A valine surrounded by glutamates is the most distinctive residue of this site, a small greasy spot on an otherwise acidic helix. It belongs to the putative chemotaxis protein CheY from Candidatus Nitrosarchaeum limnium, and the binder facing it is a nanobody. The structures and outcomes described here are predictions from a structural model, plausible but never verified by measurement.

Target sequence: MGITAIIIEDDYELCEVEKELLELNEIVVLAIGNNGQEAVELYQKFKPDIVLMDVRMPNYDGIYGIENIRKFDPKSKIIMITAESNDDTIQKINELKASALILKPFDAAKLFKTIDGLFSKTEI

Starting nanobody sequence: QVQLVQSGGGLVQAGGSLRLSCAASVRDLLLYVLGWYRQAPGKQRELVADIKVRGRTNYADSGKGRFTISRDNAKNTVYLQMNRLKPEDTAVYYCHARDVMDKSERAWGQGTQVTVSS

Folding the sequences together gives this model.
Amino acid sequence: MGITAIIIEDDYELCEVEKELLELNEIVVLAIGNNGQEAVELYQKFKPDIVLMDVRMPNYDGIYGIENIRKFDPKSKIIMITAESNDDTIQKINELKASALILKPFDAAKLFKTIDGLFSKTEI
Amino acid sequence: QVQLVQSGGGLVQAGGSLRLSCAASVRDLLLYVLGWYRQAPGKQRELVADIKVRGRTNYADSGKGRFTISRDNAKNTVYLQMNRLKPEDTAVYYCHARDVMDKSERAWGQGTQVTVSS
Repeated sequence: MGITAIIIEDDYELCEVEKELLELNEIVVLAIGNNGQEAVELYQKFKPDIVLMDVRMPNYDGIYGIENIRKFDPKSKIIMITAESNDDTIQKINELKASALILKPFDAAKLFKTIDGLFSKTEI
Repeated sequence: QVQLVQSGGGLVQAGGSLRLSCAASVRDLLLYVLGWYRQAPGKQRELVADIKVRGRTNYADSGKGRFTISRDNAKNTVYLQMNRLKPEDTAVYYCHARDVMDKSERAWGQGTQVTVSS
């Protein structure tokens, strides 16, 4: 069984990129959600190995998503994605102990290296 | 910054075919929506076809059924196959790339003339 993921992103074109990149690395995308509340719901339903989640989304954002997932799964592997490099946002994400943070724009190599880093210790 | 280099235009008789190619100087072409536009003298540049990251295509009515866009991500190249060409297809054709993650980043090829004689 390969690594499983959900994607939480409100930009349809970016969802397509993220899904393609994950699938090229043989990661199974179980579902796509568009806000932080859907992130919680889909996480509970599918129990993915990783969550790829944008920080800024309408209504319930990625901060809401990670906070609420971590309430019942403190070991969840959550990769946060953001276009913002401001100190307040980055500090908040670090305080929530996201498994990784990726700044947009990113390429396939950055994404694969990040994911590999979350699982590479079990491969040694 | 993406650089796009086109090839494949020229003069062709009505009813003929041409294949346009556009090579991109990027590490990862799959991050881009790719397309072909054209501009006839005195007209605005118009979309001919585009192809999304996962291969979904969109065609303008003027070329639907005759033109095929494709991408080869391993070669960083996008193609436009144009069949059953008509004199009204005469234009300068431009390759276009748009970064999905950075909405302000787009690039155009240098343009190539396609001339269809009757």

Residues are numbered sequentially along each chain, without an antibody numbering scheme. That valine is the target's Val17, and its helix also carries Tyr12, Glu13, Leu14, Glu16, Lys19, Glu20, Leu21 and Glu23. Nearby lie the target's loop residues Asp11 and Lys104 to Asp107, followed by Ala108. Every replacement is in the nanobody, and each variant is compared with the running best, initially the starting design.

The first variant changes Lys52 to Arg in CDR2, where the lysine only grazes the target's Glu13 and Glu16. Should the binder carry this replacement, its predicted affinity will hold steady. The arginine forms a salt bridge with Glu13 and rests against Glu16, while the binder's Val53 gains contact with Glu20. An exposed ion pair may barely repay the water it displaces. The running best stays.

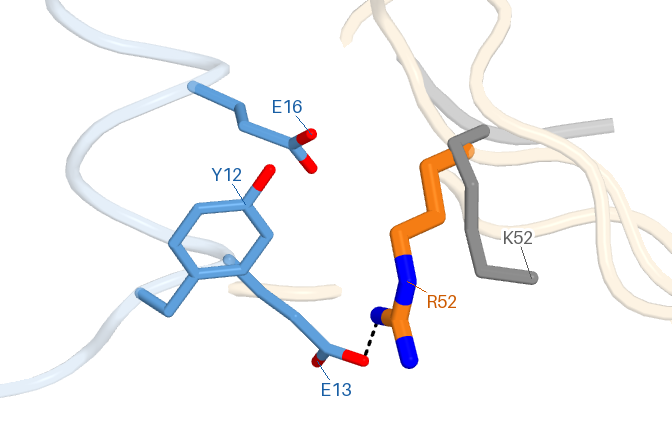
Lys52 to Arg beside Tyr12, Glu13 and Glu16, with the old side chain gray, the new one orange and target residues blue. Each close-up shows one of several predicted models, with close polar atoms joined by dashes; only those that persist from model to model count as bonds in the text.

Next come Asp28 to Ser and Leu31 to Ile in CDR1, with Arg56 to Tyr in CDR2. All three original residues touch the target lightly: Asp28 at Asp107 and Ala108, Leu31 at Val17, Leu21 and Phe106, and Arg56 at Tyr12. Following these replacements, the complex shows severely impaired predicted binding. No reliable pose emerges, and the blame cannot be divided.

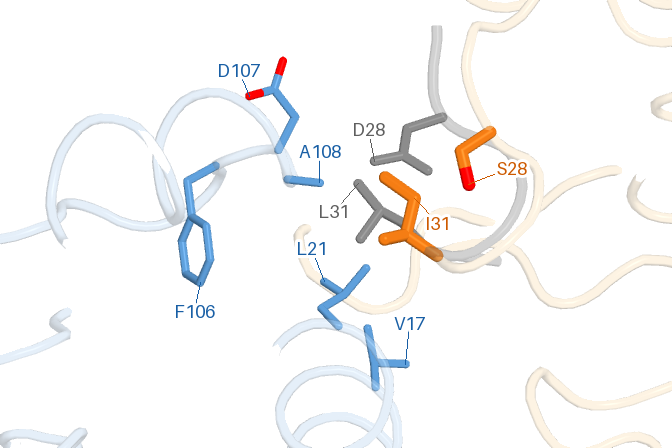
Leu31 to Ile and Asp28 to Ser, with the target's Val17, Leu21, Phe106, Asp107 and Ala108.

Another variant combines Leu30 to Met, Arg54 to Ile and Val100 to Gly. Leu30 lies against the target's Leu21, and Val100, in CDR3, against Glu13, Leu14 and Val17. Arg54 runs past Glu16 and the like-charged Lys19 and forms salt bridges with Glu20 and Glu23. If these replacements were made, binding would probably be badly compromised. The model cannot place the binder confidently, perhaps because charge pairing and nonpolar packing are removed together.

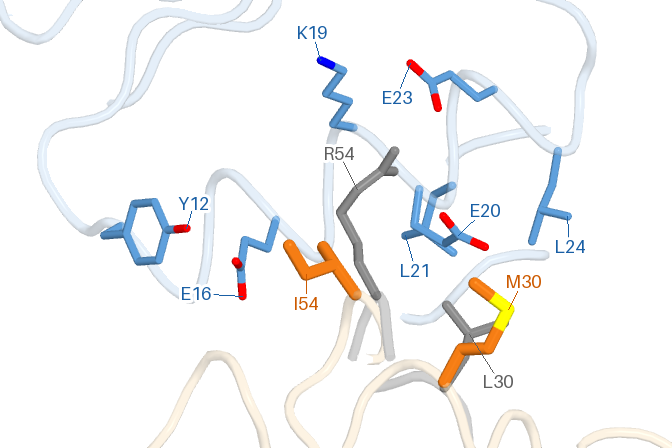
Arg54 to Ile and Leu30 to Met, overlaid on the earlier pose near the target's Glu20, Leu21 and Glu23.

Asp28 to Asn, made alone, neutralizes the residue that brushes the target's Asp107 and Ala108. Once it is made, the predicted interaction is greatly undermined, with no dependable pose. The contacts do not explain this, since removing a negative charge near Asp107 looks harmless. The aspartate may help shape CDR1.

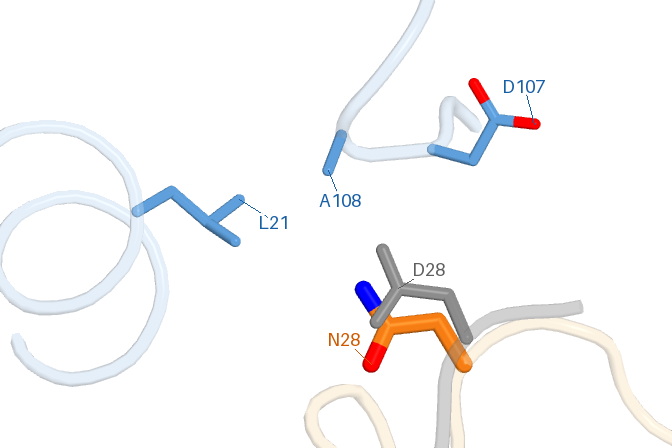
Asp28 to Asn near the target's Leu21, Asp107 and Ala108.

Leu30 to Ala, Arg54 to Ser and Arg98 to Glu alter the residues that meet the target's Leu21, Glu20 and Glu23, and Glu13, respectively. Predicted binding after these replacements deteriorates sharply, and the pose becomes uncertain. Arg98, in CDR3, normally forms a salt bridge with Glu13, so a glutamate there could repel, although the two shortened side chains may matter as much.

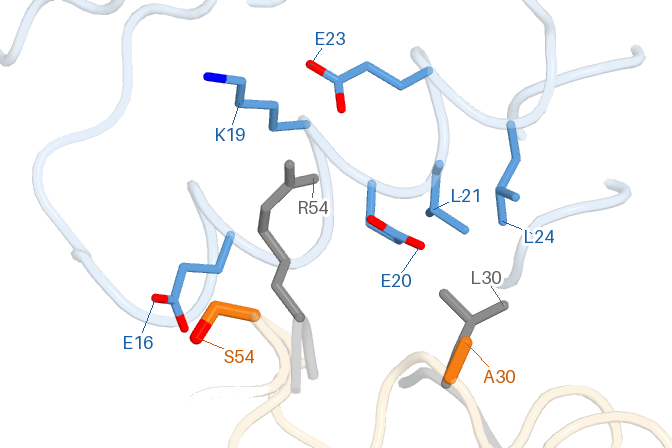
Arg54 to Ser and Leu30 to Ala, overlaid on the earlier pose near the target's Glu20, Leu21 and Glu23.

Val53 to Ser puts a small polar group where CDR2 packs against the target's Val17. Should the binder carry it, its expected affinity will stay about level. Serine only skims Val17, while the binder's Lys52 settles against Glu13. This particular nonpolar contact seems dispensable, or is compensated. The starting design remains the running best.

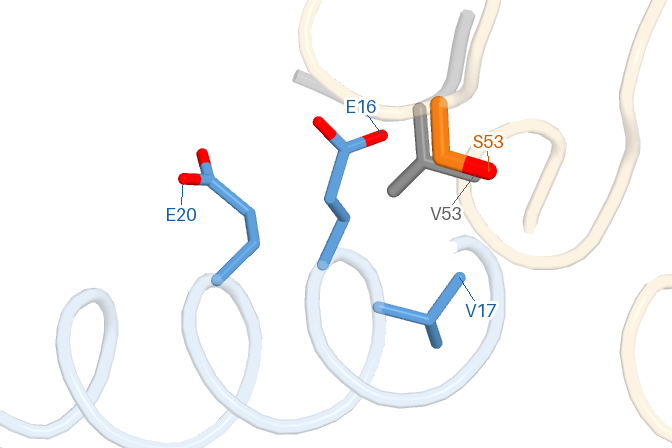
Val53 to Ser beside the target's Glu16, Val17 and Glu20.

Asp28 to Lys reverses the charge at the light contact with the target's Asp107 and Ala108. Following this replacement, modelled binding is heavily impaired, and no convincing complex forms. Lysine might have paired with Asp107, yet it fares like asparagine, which again suggests that the aspartate supports the binder's own loop.

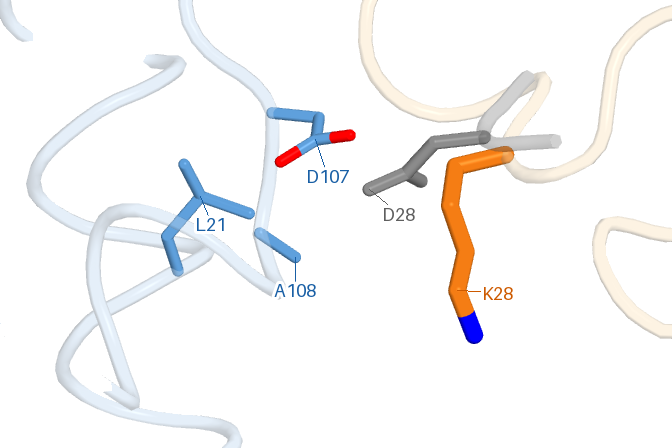
Asp28 to Lys, overlaid on the earlier pose near the target's Leu21, Asp107 and Ala108.

Val100 to Leu enlarges the side chain nestled among the target's Glu13, Leu14 and Val17. If it were made, binding would probably be much weaker. The model finds no trustworthy placement. Leucine is also nonpolar, so the likely trouble is its length or shape.

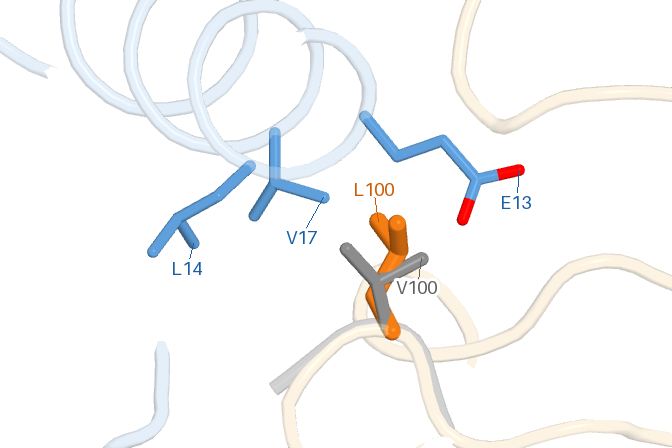
Val100 to Leu, overlaid on the earlier pose near the target's Glu13, Leu14 and Val17.

Val100 to Leu now appears with Val53 to Ile and Arg56 to Gln, whose original residues contact the target's Val17 and, faintly, Tyr12. Once all three are made, the predicted interaction is severely undermined and the pose unresolved. Leu100 alone does as much harm, so this says little about its companions.

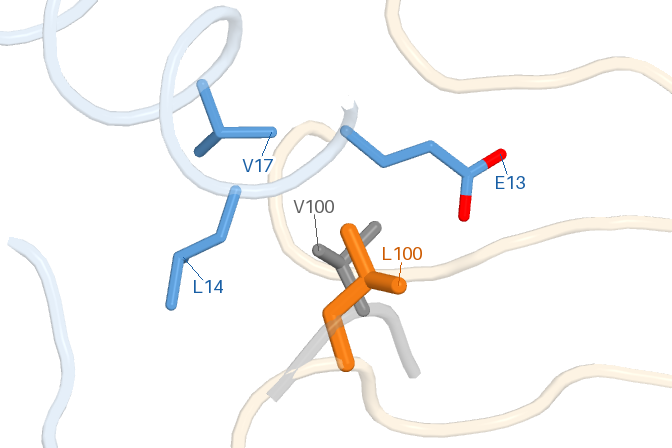
Val100 to Leu with the target's Glu13, Leu14 and Val17.

Val100 to Ile keeps valine's branching and adds one carbon against the same Glu13, Leu14 and Val17. Predicted binding after this replacement deteriorates steeply, again without a credible pose. The space there appears to have almost no slack.

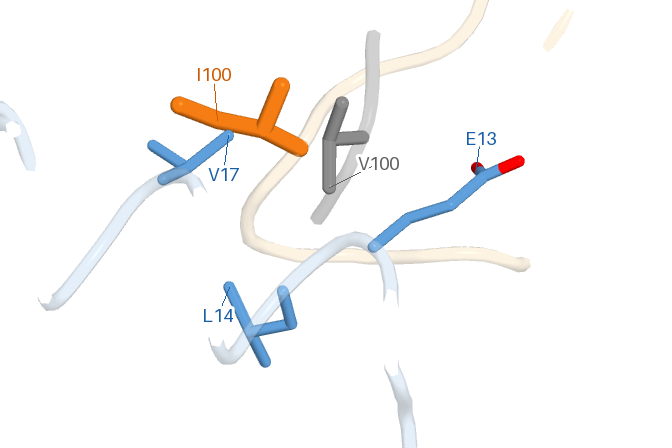
Val100 to Ile with the target's Glu13, Leu14 and Val17.

Leu30 to Ile moves the branch point of the CDR1 side chain that rests on the target's Leu21. Should the binder carry it, its predicted affinity will rise. Isoleucine keeps Leu21 and also packs against Glu20, so its shape probably suits this stretch of helix better. This variant becomes the running best.

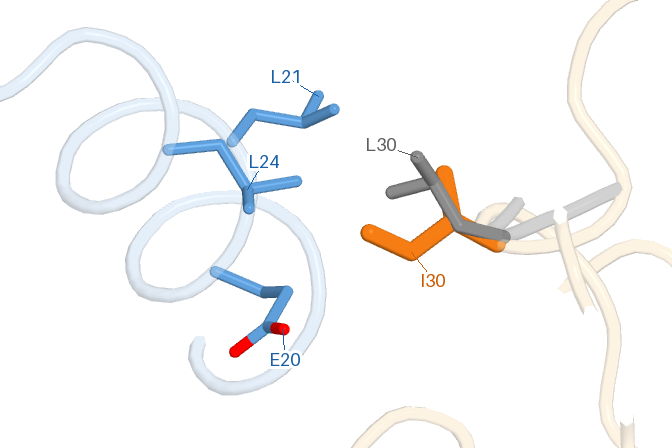
Leu30 to Ile beside the target's Glu20, Leu21 and Leu24.

In that design Val53 touches both Glu16 and Val17 of the target, and the next replacement is Val53 to Pro. Following it, the complex shows impaired predicted binding. Proline holds Val17 but loses Glu16. Since serine was tolerated earlier with little contact, proline's constraint on the CDR2 backbone is a plausible cause.

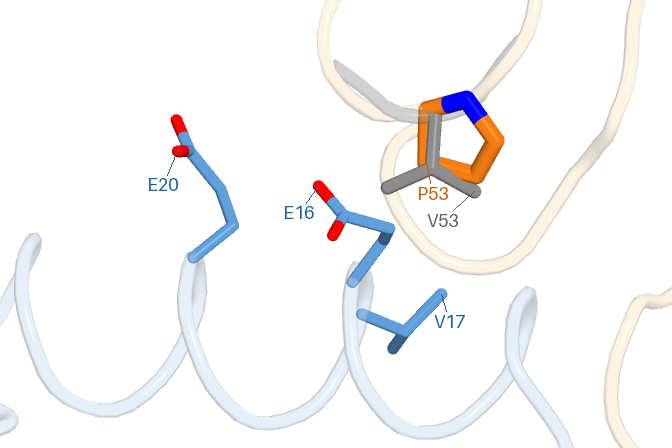
Val53 to Pro beside the target's Glu16, Val17 and Glu20.

Val100 to Phe brings an aromatic ring to the contact with the target's Glu13, Leu14 and Val17. If it were made, binding would probably be seriously compromised. The binder has no settled position, consistent with the crowding inferred for leucine and isoleucine.

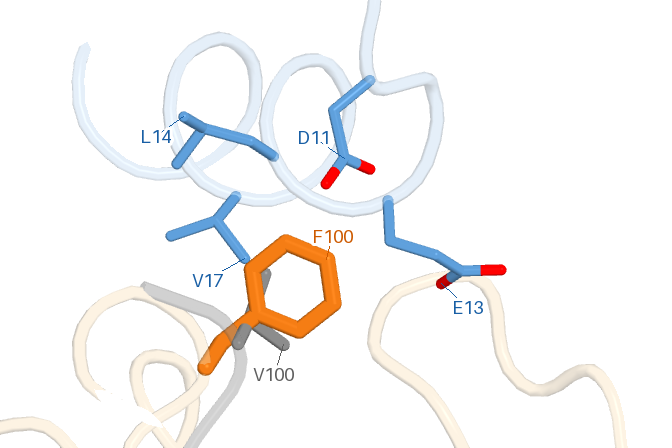
Val100 to Phe with the target's Asp11, Glu13, Leu14 and Val17.

Leu31 to Phe places the same ring in CDR1, where leucine only just reaches the target's Val17 and Leu21. Once it is made, the predicted interaction is strengthened. Phenylalanine packs against both, and against Phe106 and Asp107, apparently filling a gap between helix and loop. Added bulk seems to help where the original contact is loose. This variant, carrying Ile30 and Phe31, becomes the running best.

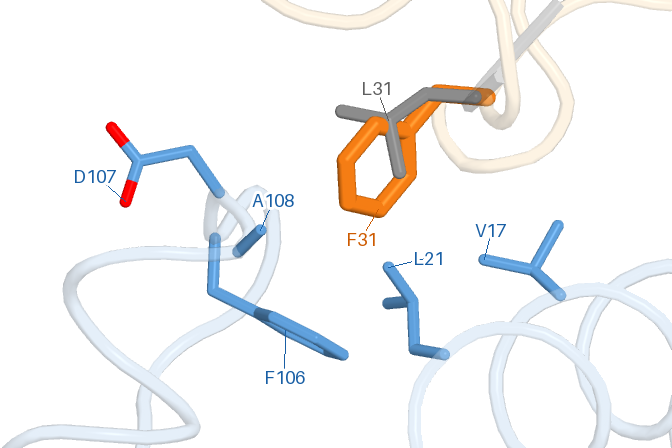
Leu31 to Phe among the target's Val17, Leu21, Phe106, Asp107 and Ala108.

Lys52 to Arg returns on this background, where the lysine grazes the target's Glu16. Predicted binding after the replacement remains comparable. Arginine now lies against Tyr12 and forms a salt bridge with Glu16, but as before, extra contacts bring no clear benefit. Lys52 stays.

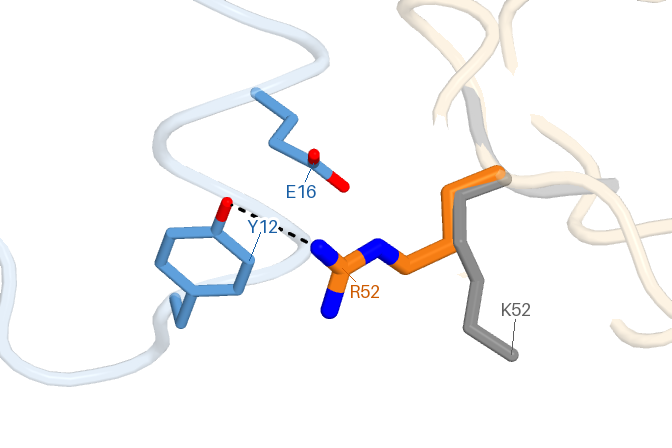
Lys52 to Arg beside the target's Tyr12 and Glu16.

Arg98 to Val removes the charge that pairs with the target's Glu13. Should the binder carry it, its predicted affinity will fall. Valine makes no lasting contact, and the binder's Lys103 also loses its salt bridge to Glu13. The binder's Arg56 pairs with Glu13 instead, and Arg54 with Glu16, but this rearrangement apparently cannot make up the loss. Arg98 stays.

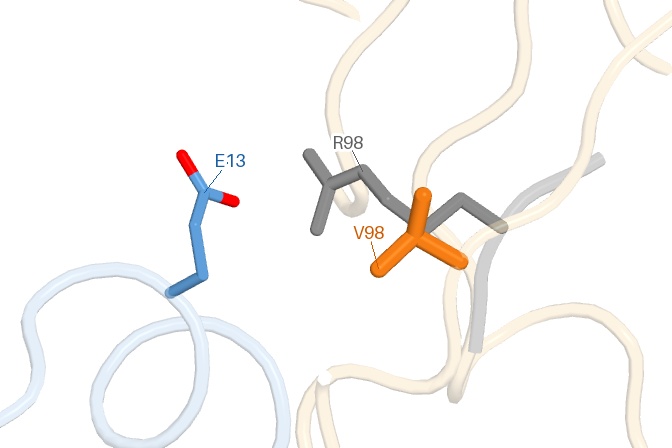
Arg98 to Val near the target's Glu13.

Leu29 to Ile, Lys52 to Arg and Asp99 to Ala come together. Lys52 brushes the target's Glu16, while the other two have no persistent target contact. Following these replacements, the complex shows improved predicted binding. Arg52 packs against Tyr12 and Glu16 and pairs with the latter, while Ile29 and Ala99 make no stable contact. Because Arg52 alone is neutral, the gain presumably involves the others, perhaps through loop shape or less negative charge facing an acidic target. All three are carried forward.

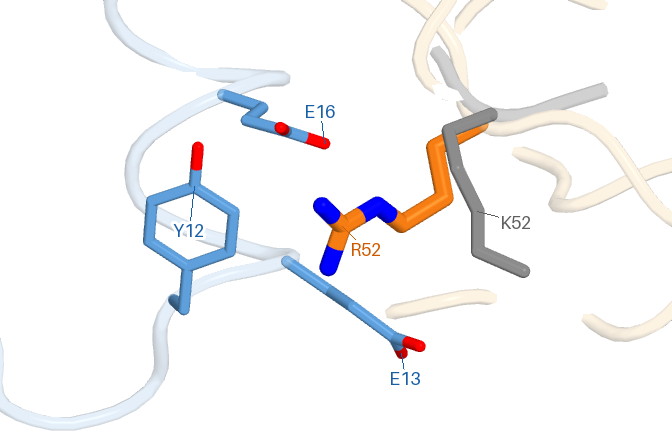
Lys52 to Arg with the target's Tyr12, Glu13 and Glu16.

That variant is the best overall, carrying Ile29, Ile30, Phe31, Arg52 and Ala99. It is predicted to bind far better than the starting design, though its modelled interface is only moderately certain.

Final nanobody sequence: QVQLVQSGGGLVQAGGSLRLSCAASVRDIIFYVLGWYRQAPGKQRELVADIRVRGRTNYADSGKGRFTISRDNAKNTVYLQMNRLKPEDTAVYYCHARAVMDKSERAWGQGTQVTVSS

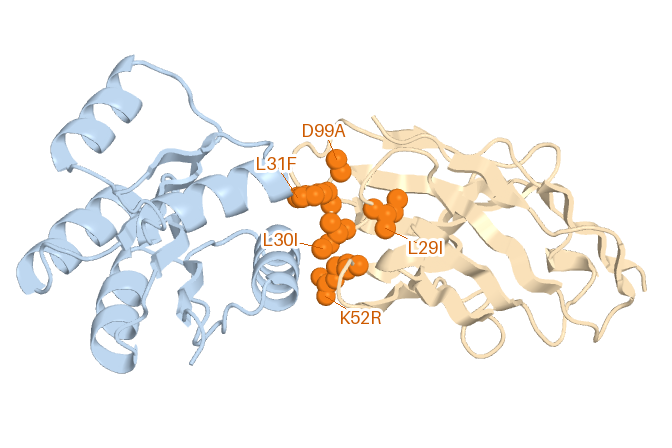
The whole final complex, with the target pale blue, the binder pale orange and side chains that differ from the start as orange spheres.

The predictions favor a binder that covers the target's nonpolar strip with closely fitted side chains: Ile30 on Leu21, Phe31 across Val17 and Leu21 toward Asp107, and Val100 on Leu14 and Val17. Met101, never varied, extends that cover from Leu14 to Lys104, Pro105 and Phe106.

Around the strip, the predictions favor positive charges facing the target's acids. Arg98 pairs with Glu13, Arg54 with Glu20 and Glu23, Arg52 with Glu16, and Lys103 with Asp11. Only Arg98 is shown by a single replacement to matter, and lysine serves about as well as arginine at position 52 when that is the only change. The predictions argue against anything larger than valine at position 100, proline at 53, loss of Arg98, and replacement of Asp28, however slight its contact with the target appears.